Minibinder design against an Exiguobacterium immunity protein 30 domain

The target is an immunity protein 30 domain-containing protein from Exiguobacterium, or possibly one domain of it. Its site spans helices and loops, with aromatic side chains among acidic ones.

Target sequence: MSMEHTYLMTLIEMNRYAKAKTLFETYDIHEITEELIGDAFDHETDILYQFVCYLIEQKETVKLHELAFGLLMHPFCHYDRAYYLAYDHVQRTVALTHRQDVAFLEYLLFLAEVPDQVTPKQEALAVANEILWMEPKNQIAKDFLKEMN

Starting binder, 68 residues: MRERIERAAESVILFYEFLARRRREYGIPDREFETNKRYLRKFIEWLAKNAPDVDSRLVERLKRLARL

Binder helix 1 runs from the target's C77 and H78, past its H74 and F110, to its E106 and I140. Helix 2 lies along the target's E34, G38 and F41. All structures and outcomes here are computed predictions, not laboratory measurements. Each round alters the template, meaning the best design so far, and residues are the binder's unless assigned to the target.

Round 1 changes the binder by A to V at position 8 and S to F at position 11, and predicted binding is greatly impaired. A8 sits against the target's C77 and H78, whereas valine only grazes target P75. F11 keeps serine's contact with target Y83 and adds target V114, but R7 loses its salt bridge to target D116. The added bulk may crowd this end of helix 1.

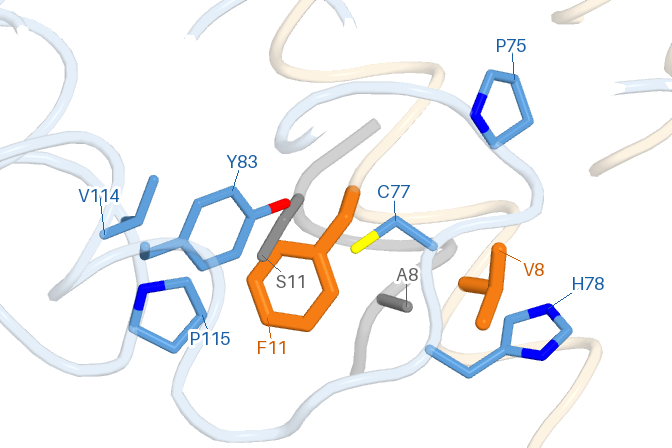
A to V at position 8 and S to F at position 11, with old side chains gray, new ones orange, and target residues including C77, H78 and Y83 blue. The close-ups each come from a single predicted structure, whose polar contacts are dashed; only those that persist from model to model count as bonds in the text.

When R to A at position 7 and L to I at position 14 are modeled in round 2, the complex is essentially unaffected. The salt bridge to target D116 goes, while I14 rests against the target's F110 and E113, which leucine only brushes. These effects could be small or could cancel.

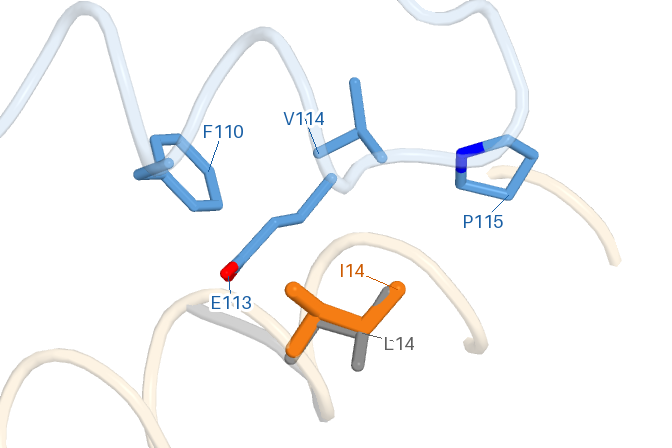
L to I at position 14, beside target F110 and E113.

Against the template, round 3's variant, L to I at position 14 with F to Y at position 43, ranks about equally for predicted binding. I14 settles onto the target's F110, E113 and V114, and on helix 2, Y43 meets the target's F41 and C77 as phenylalanine does. The fuller contact at 14 brings no evident benefit.

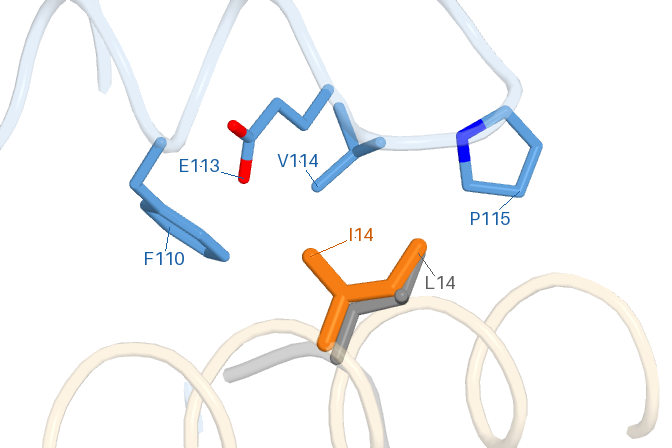
L to I at position 14, with target F110, E113 and V114.

In round 4, R to A at position 7 with F to L at position 15 leaves predicted binding about unchanged. Alanine again gives up the salt bridge. F15, midway along helix 1, touches the target's F69, M73, H74, Y107 and F110, of which leucine keeps M73 and F110. The aromatic ring appears dispensable despite its reach.

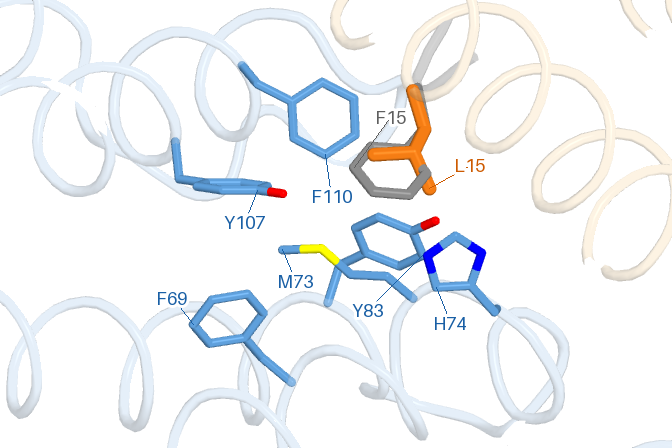
F to L at position 15, among target M73, H74 and F110.

Round 5 brings Y to T at position 16 and W to H at position 46, and the predicted result is impaired binding. Y16 hydrogen bonds to target H74, while threonine finds no lasting partner. Position 46 leaves target H78 for target F41, bonding to its backbone. Losing either large ring's contact with a histidine could explain the decline.

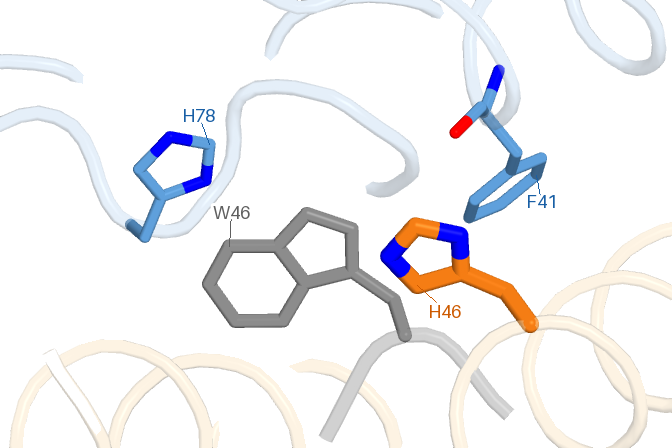
W to H at position 46, near target F41 and H78.

With F to L at position 15 and Y to N at position 39 modeled in round 6, the complex is destabilized. L15 behaves as in round 4. Y39 bonds to the backbone of target E34 and fits against the target's I37, G38, F41 and H74, a patch asparagine hardly reaches. Since L15 is tolerated earlier, suspicion falls on position 39, though it is not tested alone.

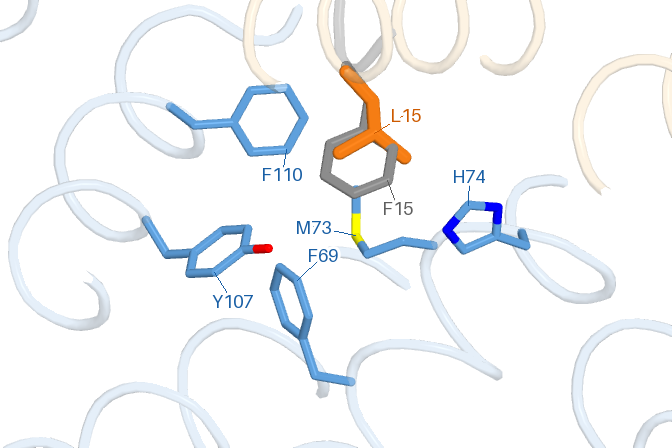
F to L at position 15, with target F69, M73 and F110.

Compared with the template, round 7's R to Q at position 38 and K to T at position 42 rank lower for predicted binding. Position 38 loses a faint contact with target E34, and position 42 keeps target F41 but leaves target G38. The binder shifts, and distant R7, A8 and S11 lose contacts. Removing positive charges beside an acidic helix may contribute.

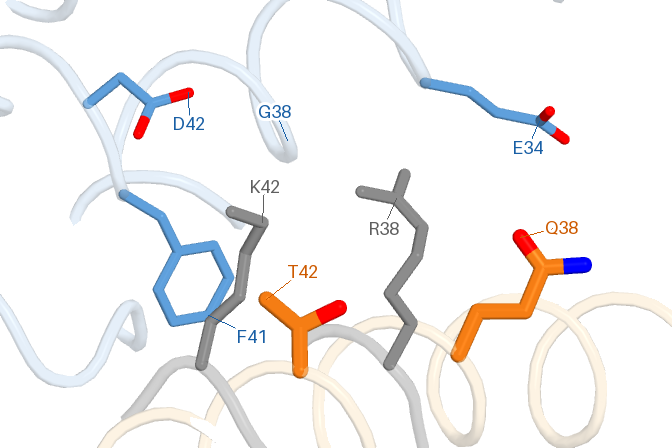
R to Q at position 38 and K to T at position 42, near target E34, G38 and F41.

In round 8, R to F at position 7 with F to V at position 43 greatly weakens predicted binding. The replacements remove the charge that pairs with target D116 and the ring that covers the target's F41 and C77. The variant cannot be placed reliably, so no new contacts are available to explain the result.

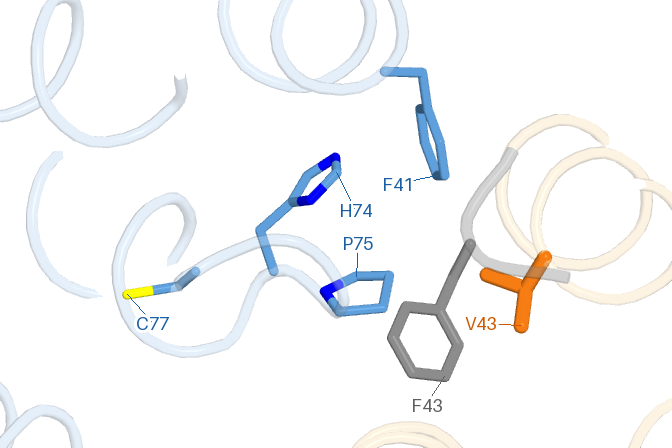
F to V at position 43, with target F41 and C77.

Round 9 makes L to Y at position 14 and F to I at position 18, and a large predicted impairment follows. Y14 firms up contact with the target's F110 and E113. F18 spans the target's E106, Y107, F110 and I140, but isoleucine retains only F110, and Y26 loses its hold on target E106. The ring at 18 may organize this region, although Y14 could also disturb it.

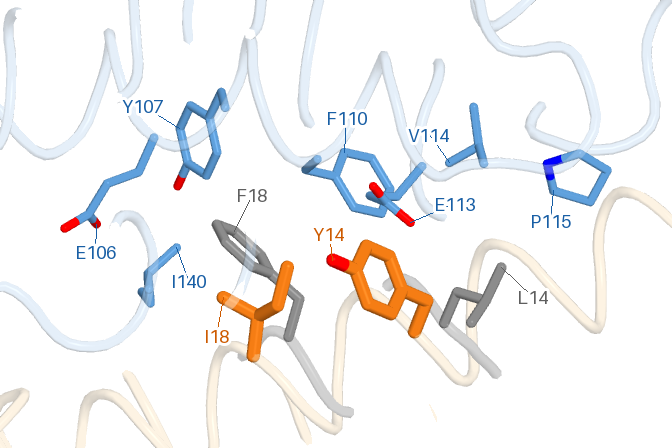
L to Y at position 14 and F to I at position 18, among target E106, Y107, F110 and I140.

Modeling E to K at position 25 and Y to F at position 39 in round 10 leaves the complex about as stable. Position 25 trades contact with target Q139 for salt bridges to the target's E106 and E135. F39 covers tyrosine's patch but lacks its hydrogen bond, and Y26 loses its bond to target N138. Gains and losses may balance.

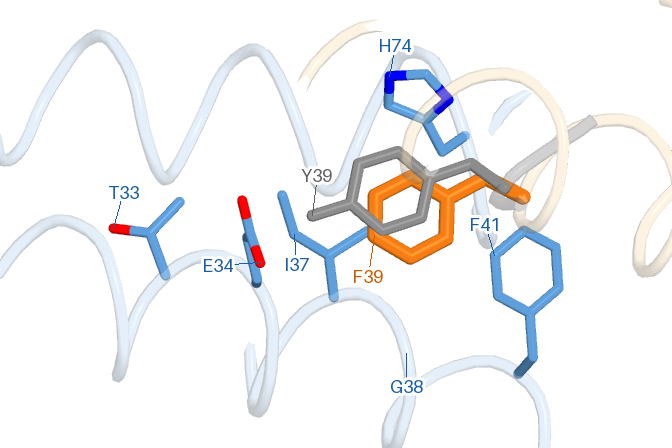
Y to F at position 39, with target E34, I37 and F41.

Set against the template, round 11's R to V at position 22 and K to M at position 42 rank far lower for predicted binding. R22 forms a salt bridge with target E106 and a hydrogen bond with target Y107, whereas valine keeps only the contact with target I140. Methionine preserves lysine's contacts with the target's G38 and F41. This points toward position 22, though both replacements remove positive charge.

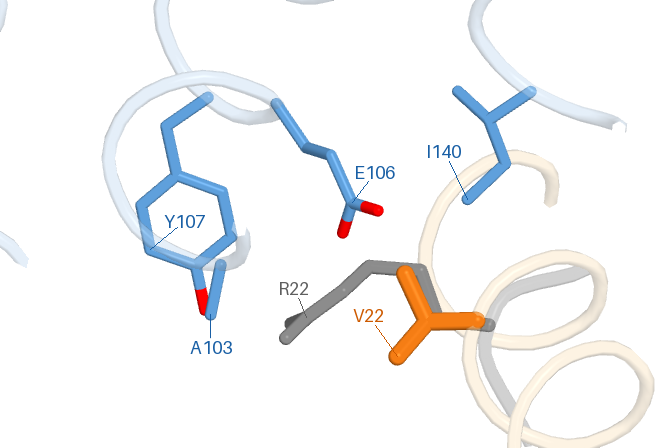
R to V at position 22, near target E106, Y107 and I140.

In round 12, R to A at position 7 with Y to F at position 39 weakens predicted binding. The bridge to target D116 and the bond to target E34 both disappear, and F39 also slips off the target's G38 and F41. Each replacement is tolerated in other pairings, so modest losses may be adding up.

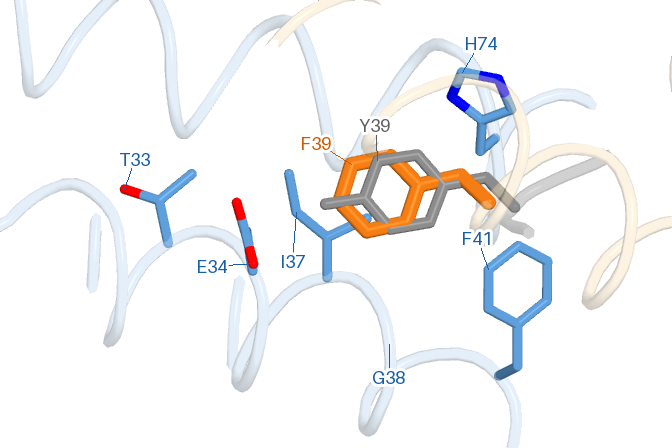
Y to F at position 39, beside target E34, G38 and H74.

Round 13 changes the binder by F to L at position 15 and E to L at position 25, and predicted binding is enhanced. L15 keeps contact with the target's M73, H74 and F110. L25 reaches target I140 as well as target Q139, plausibly adding nonpolar contact while removing a negative charge near an acidic surface. Neither replacement is isolated, and the gain comes despite R21 losing its bridge to target E113 and R22 its bond to target Y107. This variant replaces the starting design as the template.

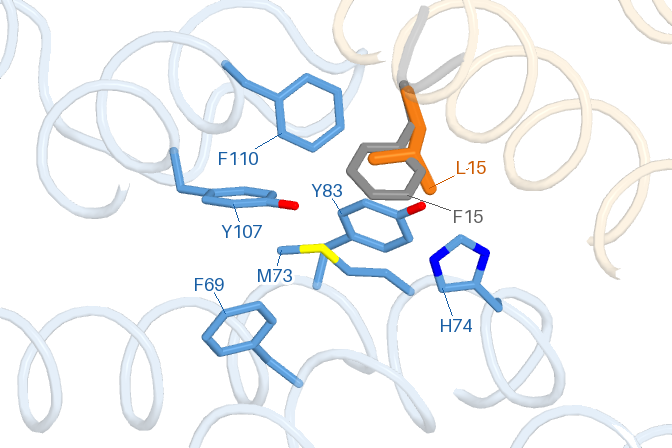
F to L at position 15, beside target M73, H74 and F110.

When round 14 models A to F at position 8 and L to P at position 19, the complex is severely destabilized. In the template, A8 nestles against the target's C77 and H78, and L19 skims its H74 and Y107. No trustworthy arrangement emerges for the variant, so explanations rest on general chemistry: phenylalanine may not fit, and proline tends to break a helix.

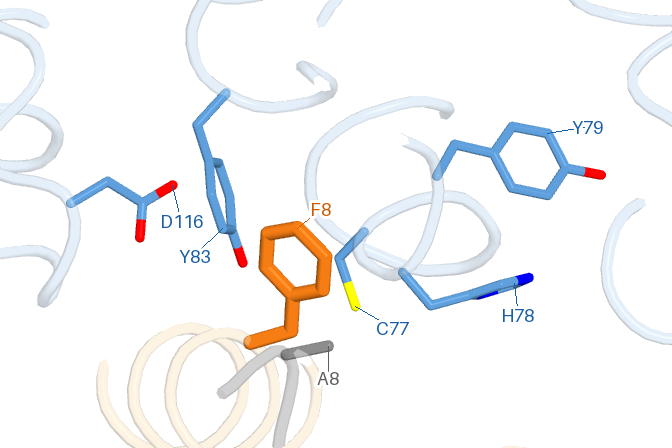
A to F at position 8, near target C77, H78 and Y83.

Relative to the template, round 15's S to V at position 11 and W to R at position 46 rank lower for predicted binding. V11 keeps target Y83 and adds target P115. R46 leaves target H78 and bonds to the backbone of the target's F41 and P75, while K42 loses a bridge it makes to target D42 in this template. As in round 5, new backbone bonds may be a poor substitute for tryptophan.

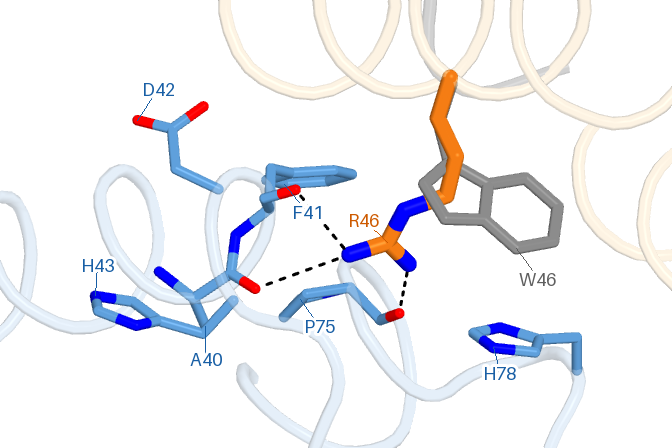
W to R at position 46, with target F41, P75 and H78.

In round 16, V to T at position 12 with R to K at position 21 strengthens predicted binding. Threonine sits more loosely than valine against target C77. Where R21 only skirts the surface, lysine lies along target I140 and forms a salt bridge with target D143, and F18 regains target I140. The closer fit there is a plausible cause, though T12 may contribute. Both replacements enter the template.

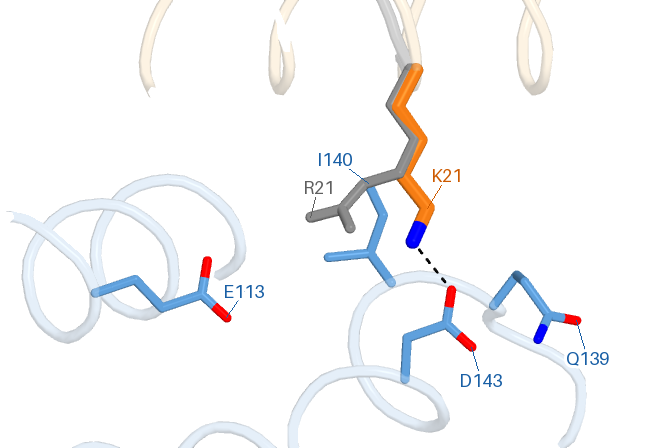
R to K at position 21, near target E113, I140 and D143.

Round 17 introduces R to M at position 38 and Y to T at position 39, with impaired binding as the predicted result. Methionine loses arginine's light contacts. Threonine still meets the target's F41 and H74, but not its I37, G38 or E34 backbone. Together with round 6, this suggests that a small side chain cannot fill the patch.

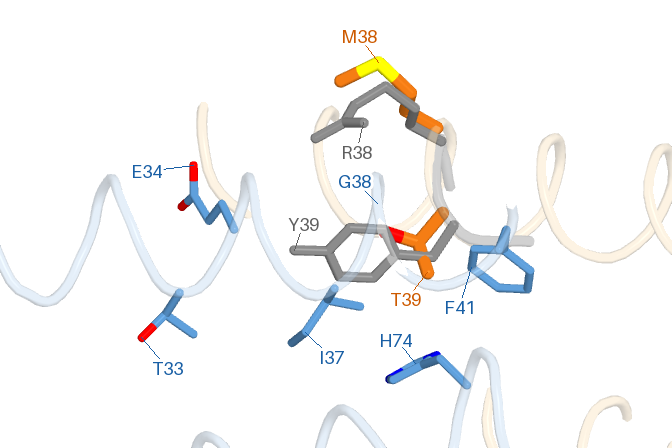
R to M at position 38 and Y to T at position 39, with target E34, I37, F41 and H74.

In round 18, R to K at position 2 with L to I at position 14 leaves predicted binding much the same. Neither side chain at position 2 engages the target steadily. I14 again lies more fully than leucine against the target's F110, E113 and V114 without evident benefit, and the template stays.

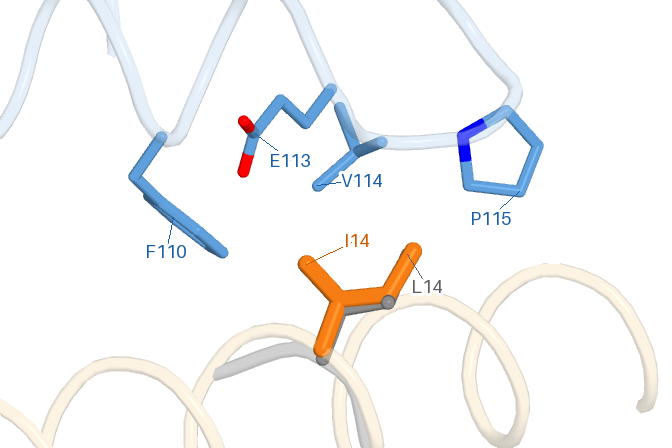
L to I at position 14, near target F110, V114 and P115.

The best design overall comes from round 16 and is predicted to bind better than the start. It carries V to T at position 12, F to L at position 15, R to K at position 21 and E to L at position 25.

Final sequence: MRERIERAAESTILLYEFLAKRRRLYGIPDREFETNKRYLRKFIEWLAKNAPDVDSRLVERLKRLARL

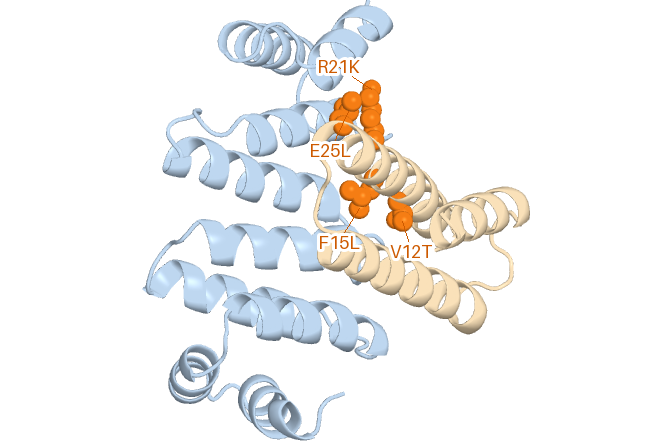
The final complex, with the target pale blue, the binder pale orange and side chains that differ from the start as orange spheres.

Because replacements come in pairs, preferences at single positions are inferences. On helix 1, the predictions favor an aromatic F18 against the target's Y107 and F110, with positive charges nearby: K21 for target D143 and R22 for target E106. They also favor nonpolar L25 beside target I140, and designs retaining the hydrogen bonds from Y16 to target H74 and from Y26 to target E106. Leucine suffices at 15, while small residues suit 8 and 11. R7 pairs with target D116, though its loss is sometimes tolerated.

On helix 2, the predictions favor large aromatics: Y39 over the target's I37 and G38, phenylalanine or tyrosine at 43 against its F41 and C77, and W46 against its H78, with lysine kept at 42. They argue against shrinking positions 18, 39 or 43, adding bulk at 8, putting proline within helix 1, or stripping positive charge from 22 and 42 opposite this acidic site.